# Mutating a minibinder against a viral ubiquitin-like domain-containing protein

The target was a ubiquitin-like domain-containing protein from unclassified viruses.

Target sequence: MQLFTRGLYKCTLDVTSDTTVIELFDMIMTKMSWVCREDVYIIHNGRVLDITSDMTISEAKIKQLATLDICGRLRGNCPKCNDVSNSITKNND

Starting minibinder: SPEASEEEFRMPLEYPRNRFRNEPRVQRLLDALERRKVPSAELKMNMLEAMMQRVMRMSRRELEEKARDPERYLDELEREVEAEMRQ

Co-folded model of the target and the binder:
């Protein structure tokens, strides 16, 4: 089945109804290497998807061609926030 | 009822601005991208994603160069992303 995303990342996902919400979240996170995993939450039909359970896409009532909103929390202390600085300072420029 | 708002897509810049709030060169690139007129919201969003991924790999010299002339960088980025979308 196909799902669509929007927000921080726009793509099409091929999944099965037995795919868990955690697996879906992991699939999405592999596509956003610049985003801190702890900052991300996904909204479907006005609800935040629960990634702490083994709930499947079917159990979450996510249907064929559904759109998922990929959102990022605004935080100041993410470890990845310094990665650009480290890369920049490592070069002798 | 999000189908009516697809034409009104606004770039989700709050997160990347916050993520890179301590890097003014990235802020200049984000400002330029936000102001830039592109043929579609899809292209503009793909440009944001590509730019953020590339920024993670740039040297300080590269970032300074791109941020000094953001429009030149965005001209190149737009063509590359547009070509990828046609693939």
């Amino acid at each position: 089945m196909q799902l669509f995303t929007r927000g921080l990342y726009k793509c099409t996902l091929d999944v099965t109804s037995d795919t868990t919400v955690i697996e879906l979240f992991d699939m999405i996170m592999t596509k956003m290497s610049w985003v801190c995993r702890e900052d991300v939450y996904i909204i479907h039909n006005g609800r935040v998807l629960d990634i702490t359970s083994d709930m499947t896409i079917s159990e979450a009532k996510i249907k064929q061609l559904a759109t998922l909103d990929i959102c990022g929390r605004l935080r100041g202390n993410c470890p990845k926030c310094n990665d650009v600085s480290n890369s920049i300072t490592k070069n002798n420029d | 009822s999000p189908e009516a708002s697809e034409e009104e897509f606004r770039m989700p810049l709050e997160y990347p601005r916050n993520r890179f709030r301590n890097e003014p060169r990235v802020q200049r690139l984000l400002d330029a991208l936000e102001r830039r007129k592109v043929p579609s919201a899809e292209l503009k969003m793909n440009m944001l994603e590509a730019m953020m991924q590339r920024v993670m790999r740039m040297s300080r010299r590269e970032l300074e160069e791109k941020a000094r002339d953001p429009e030149r960088y965005l001209d190149e980025l737009e063509r590359e992303v547009e070509a990828e979308m046609r693939q």

All structures here were computed, and every change in binding is a prediction rather than a measurement.

## Helix 1 and the rim of the interface

R19M, in the binder's first helix, was predicted to impair binding. The arginine had hydrogen-bonded to the backbone of target W34 and packed against C36 and C81, whereas the methionine design could not be placed reliably on the target. Methionine keeps much of the length but cannot donate a hydrogen bond, so the polar tip probably mattered. The starting design remained the parent.

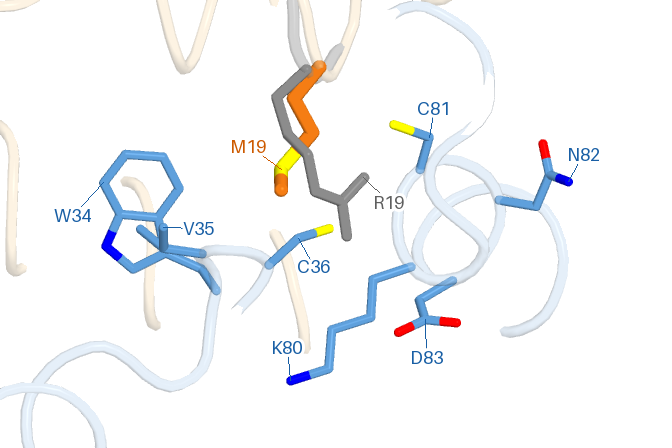
R19M overlaid on the parent's pose near target W34, C36 and C81, with the old side chain gray, the new one orange and target residues blue. Only one of the repeated predictions is pictured each time, with dashes for its possible hydrogen bonds; only those that persist from model to model count as bonds in the text.

E8D, earlier in the same helix, was predicted to leave binding essentially unchanged. Neither acid made a lasting contact with the target, so in this pose the shorter side chain apparently had little to gain or lose. It was not kept.

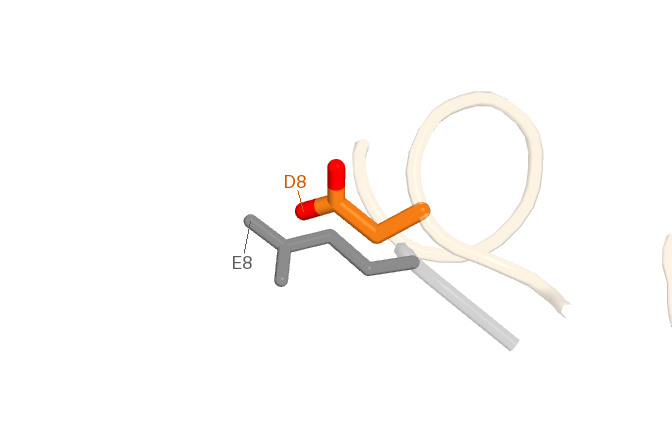
E8D with the old binder overlaid on the new pose, and no target residue close enough to be drawn.

R60Q, in helix 4, was predicted to be tolerated, without benefit. The arginine had only grazed target I88, while the glutamine hydrogen-bonded to T89 and packed against T89 and N92. An amide suits such polar neighbours, but the extra contacts brought no advantage, and the parent stayed.

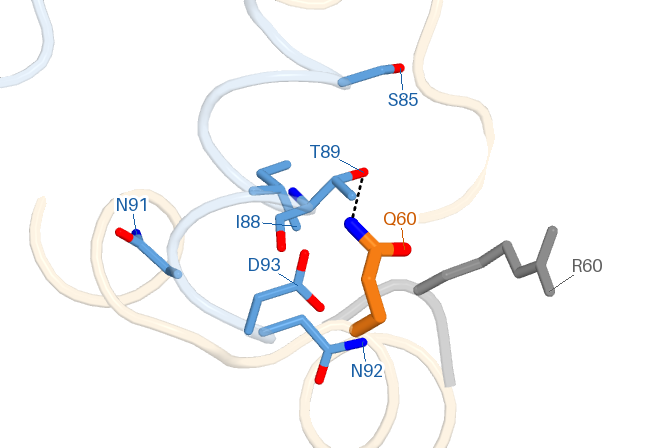
R60Q beside target I88, T89 and N92.

## Around the target's W34

M56R, in helix 3, was predicted to be damaging. The methionine had rested against target W34, and with arginine there was no dependable model of the complex. A long, charged side chain may be hard to accommodate beside this largely nonpolar ring.

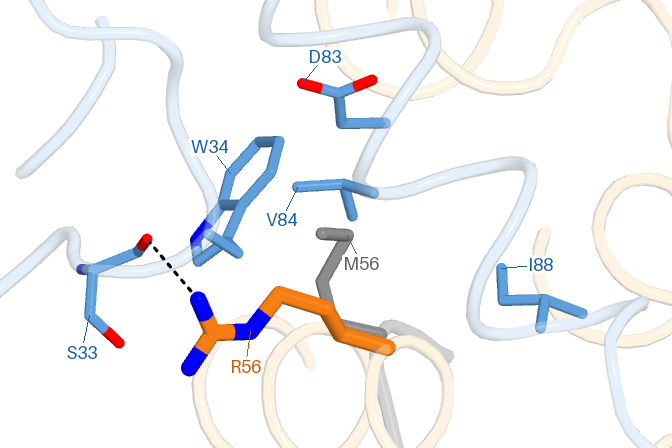
M56R near target S33, W34 and V84.

M56T made no appreciable difference to predicted binding. Threonine still packed on target W34, although the pose shifted and binder R19 lost its contact with target C81. A small, uncharged residue seemed sufficient here, but it offered no gain and was not retained.

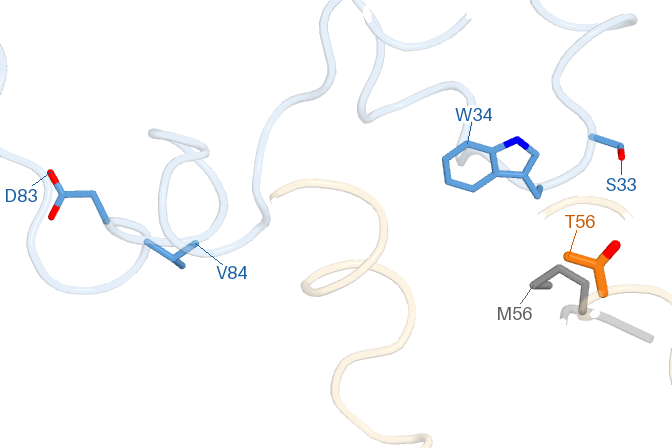
M56T near target S33, W34 and V84.

P16M, in helix 1, was predicted to improve binding greatly. Both residues packed on target W34, but the pose moved. Binder E8 now packed on target K10 and formed a salt bridge with it, and binder M11 reached target G7, while binder E14 left target L74. Proline lacks a backbone NH and strains a helix, so replacing it may have let helix 1 settle better along the target. This design became the parent.

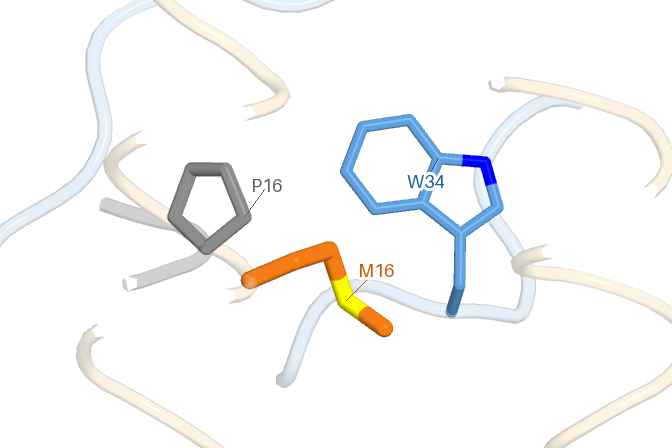
P16M beside target W34.

M16A was predicted to improve binding further. Alanine kept the contact with target W34, and binder E49 gained a hydrogen bond to that tryptophan. Two packing contacts went, binder E8 on target K10 and binder P12 on target W34. Since a methyl group sufficed, the earlier gain probably owed more to removing proline than to methionine's bulk. Alanine, an excellent helix former, was carried forward.

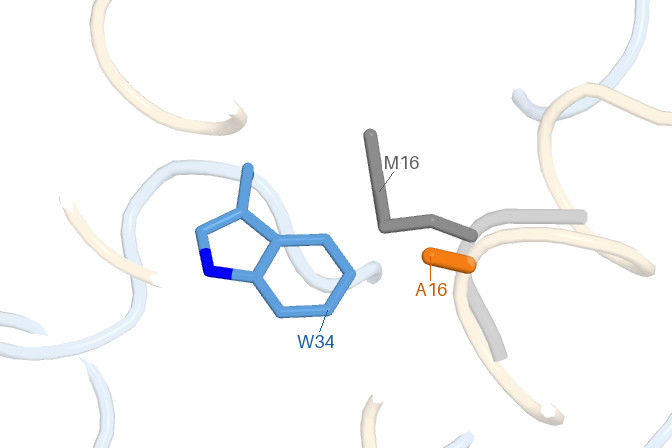
M16A beside target W34.

R19M, now made in the A16 parent, was predicted to be severely damaging. As before, the arginine had donated a hydrogen bond to the backbone of target W34 and lain against C36 and C81, and methionine gave no trustworthy pose. The improvement at position 16 evidently could not make up for losing this side chain.

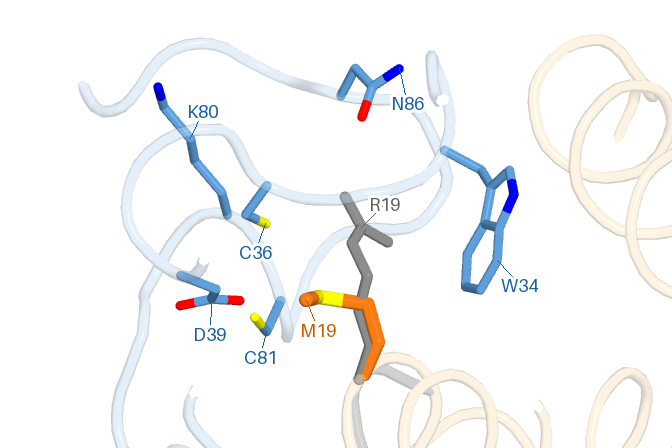
R19M overlaid on the parent's pose near target W34, C36 and C81.

R19T was also predicted to impair binding heavily. Threonine only brushed target W34 and C81, with neither the backbone hydrogen bond nor the packing on C36. Methionine had offered length without a donor, and threonine a donor without length, which suggested that the site needed both. R19 stayed.

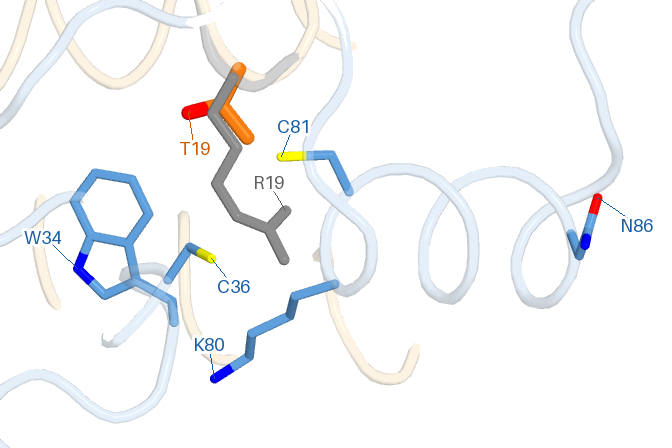
R19T near target W34, C36 and C81.

For E49S, in helix 3, the prediction was little or no change in binding. The glutamate had packed on target Y9 and hydrogen-bonded to W34, and serine kept only the packing. That hydrogen bond therefore looked dispensable, and was unlikely to be the main reason for alanine's advantage at position 16. The parent was unchanged.

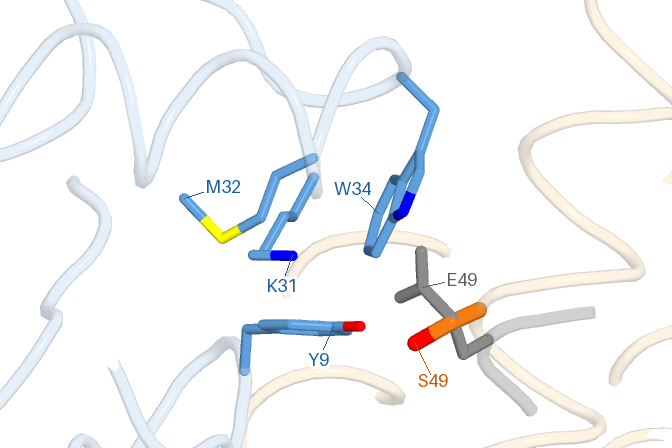
E49S near target Y9 and W34.

## The V84 patch and its surroundings

F20I, late in helix 1, was predicted to impair binding sharply. The phenylalanine had packed on target V84. Isoleucine touched both V84 and I88, and binder E14 regained target L74, so the contacts alone did not explain the loss. A flat aromatic ring may have filled the space, or supported the binder's own fold, better than a beta-branched side chain.

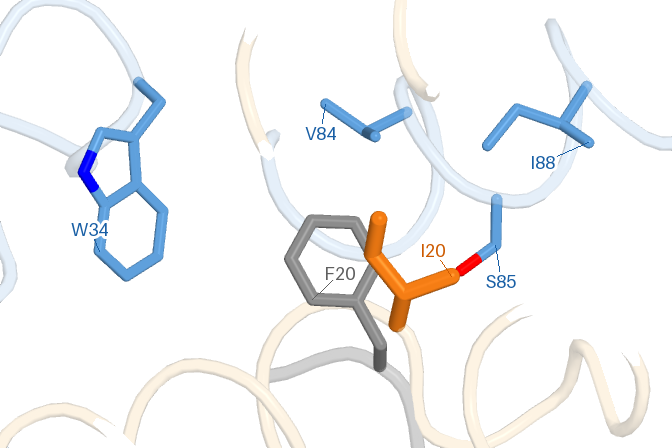
F20I near target W34, V84 and I88.

N22D, in the loop after helix 1, was predicted to be tolerated, with no clear effect on binding. The asparagine had made only glancing contact with target N82, and aspartate made none that persisted. Elsewhere, binder R60 came to rest on target T89. Position 22 seemed too peripheral for the added charge to matter, and the mutation was left behind.

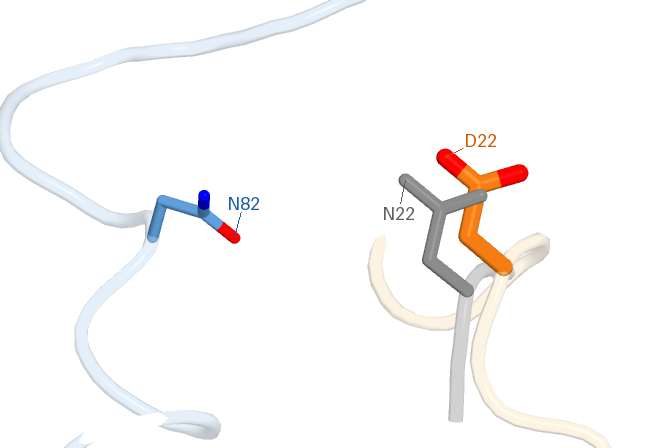
N22D beside target N82.

With M56L, predicted binding stayed level with the parent's. Leucine packed on target W34 just as methionine had, as might be expected of two nonpolar residues of similar size. Methionine was retained.

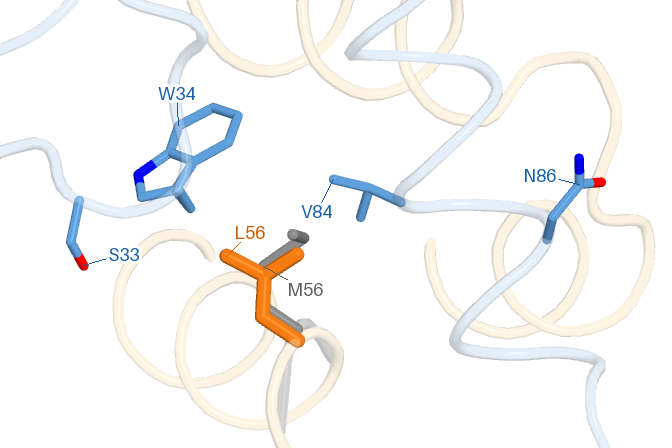
M56L near target S33, W34 and V84.

F20T was predicted to be highly damaging. Threonine lost the packing on target V84 and found no stable contact in its place, and the hydrogen bond from binder E49 to target W34 also disappeared. Both replacements for F20 were smaller, beta-branched and nonaromatic. The ring was probably valuable, although a poorer fit of branched residues to the helix could also have contributed.

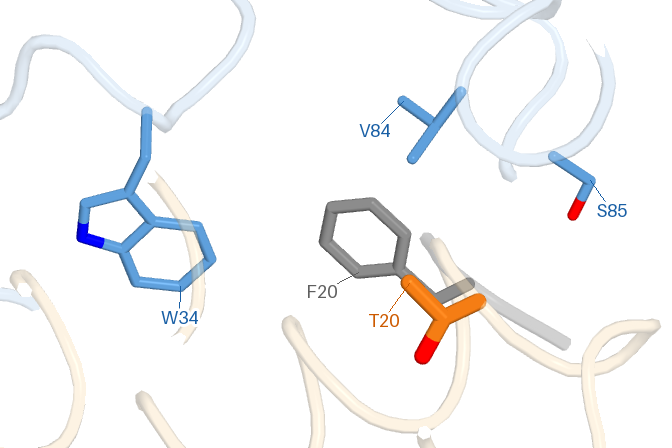
F20T near target W34, V84 and S85.

## From W34 to the L74 loop

A16R was predicted to impair binding drastically. Alanine had sat against target W34, while the arginine design yielded no convincing arrangement of the two chains. Methionine had fitted here, so length alone was an unlikely cause. More plausibly, the bulky charged tip could not be buried against the tryptophan. A16 stayed.

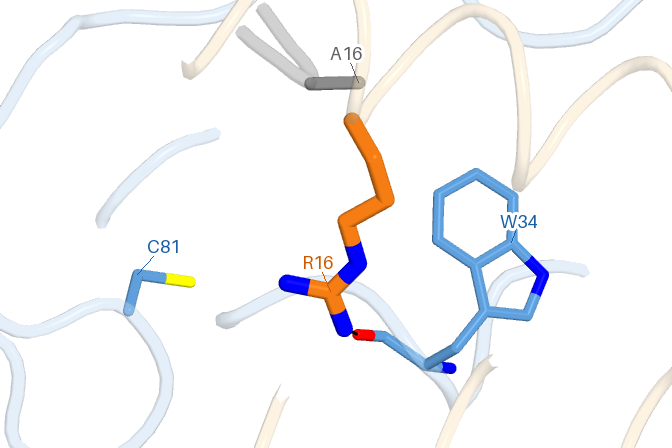
A16R near target W34 and C81.

Y15L, in helix 1, was predicted to be damaging. The tyrosine had packed on target L8, W34, V35, D39 and G72, and hydrogen-bonded to D39 and the backbone of C36. Leucine kept L8, V35 and D39 and added L74, but lost W34, G72 and the hydrogen bonds.

The pose shifted too. Binder M11 moved from target G7 to L8 and G72, and binder E14 met target L74, while binder N18 lost its hold on target L74 and the R75 backbone. This pocket appeared to need a ring for its nonpolar walls and a hydroxyl for its polar partners, and leucine supplied neither.

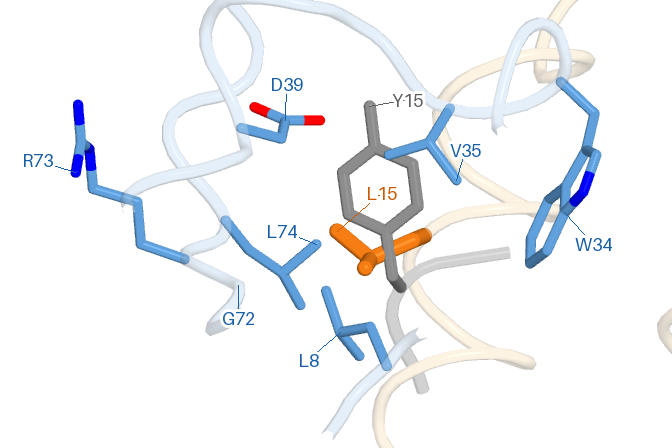
Y15L among target L8, W34, V35, D39, G72 and L74.

M56A was predicted to be tolerated, neither helping nor hurting. Even alanine stayed in contact with target W34. With threonine and leucine also neutral and only arginine damaging, size seemed to matter less here than avoiding a long, positively charged side chain. The parent again stood.

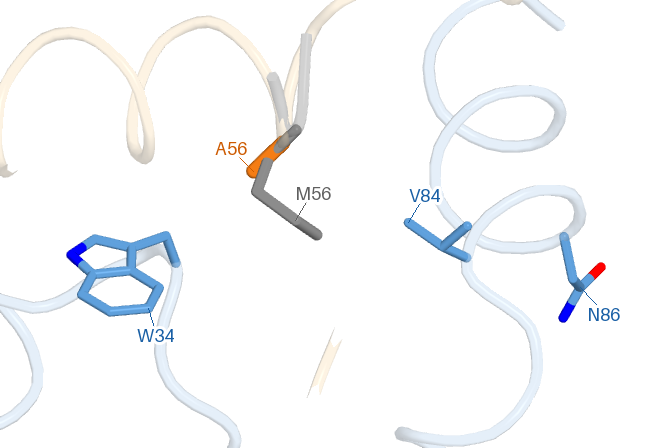
M56A near target W34 and V84.

Binding was predicted to be impaired by N18Q, in helix 1. The asparagine had packed on target L74 and hydrogen-bonded to the backbone of R75. Glutamine did the same and also packed on R75, so no missing contact accounted for the result. Its extra methylene may have made the same hydrogen bond more costly to hold in place. N18 was kept.

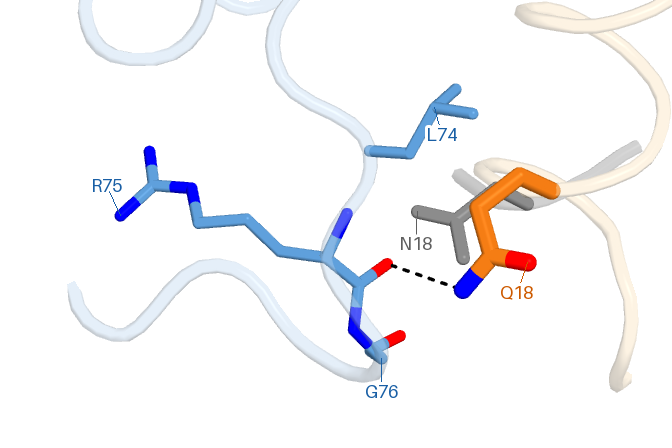
N18Q beside target L74, R75 and G76.

## The binder's N-terminus and the target's K10

E8D, this time in the A16 parent, was predicted to be advantageous. The glutamate had formed a salt bridge with target K10, whereas aspartate simply packed against it. Meanwhile binder S1 reached target F4, the backbone of binder P2 hydrogen-bonded to target K10, and binder P12 returned to target W34.

The shorter acid may have left room for the N-terminus to lie against the target, outweighing the lost salt bridge. The same mutation had been neutral when position 8 did not engage the target, so its value appeared to depend on the pose. It was carried forward.

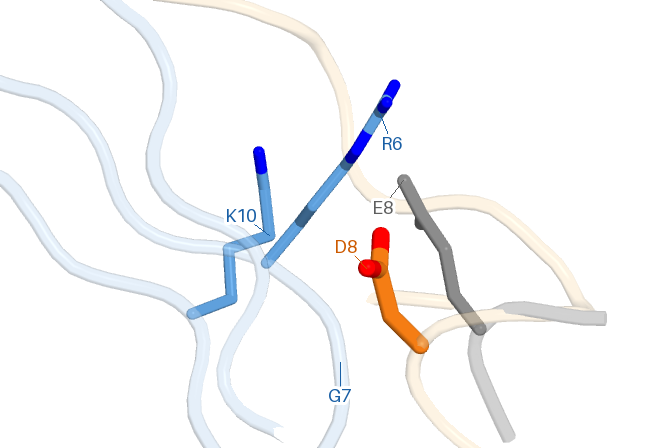
E8D near target R6, G7 and K10.

## What the target favors

The best design overall was P16A + E8D. It was predicted to bind far better than the starting minibinder, and its interface was modelled with confidence.

Final sequence: SPEASEEDFRMPLEYARNRFRNEPRVQRLLDALERRKVPSAELKMNMLEAMMQRVMRMSRRELEEKARDPERYLDELEREVEAEMRQ

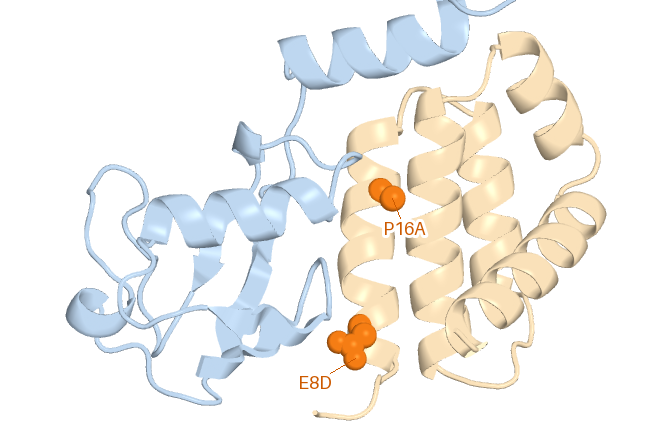
The final complex, with the target pale blue, the binder pale orange and the side chains that differ from the start as orange spheres.

The predictions favor a binder whose first helix carries the interface around target W34. At binder position 15 they favor tyrosine, with its ring among target L8, W34 and V35 and hydrogen bonds to D39 and the C36 backbone. Position 16 does best with a small, helix-friendly alanine against target W34. Position 19 calls for arginine's reach and polar tip at the W34 backbone, and position 20 for phenylalanine against target V84 and I88.

On the flanks, asparagine is preferred to glutamine at binder position 18, beside target L74 and R75. Aspartate is preferred to glutamate at position 8 once that residue lies near target K10. Binder positions 22, 49 and 60 each accepted the substitution tried, and position 56 accepted uncharged residues of varied size.

The predictions argue against proline at binder position 16, arginine at 16 or 56, and giving up the aromatic rings at 15 and 20 or the arginine at 19. They also give little reason to add contacts for their own sake, since R60Q, F20I and N18Q each touched more of the target without improving predicted binding.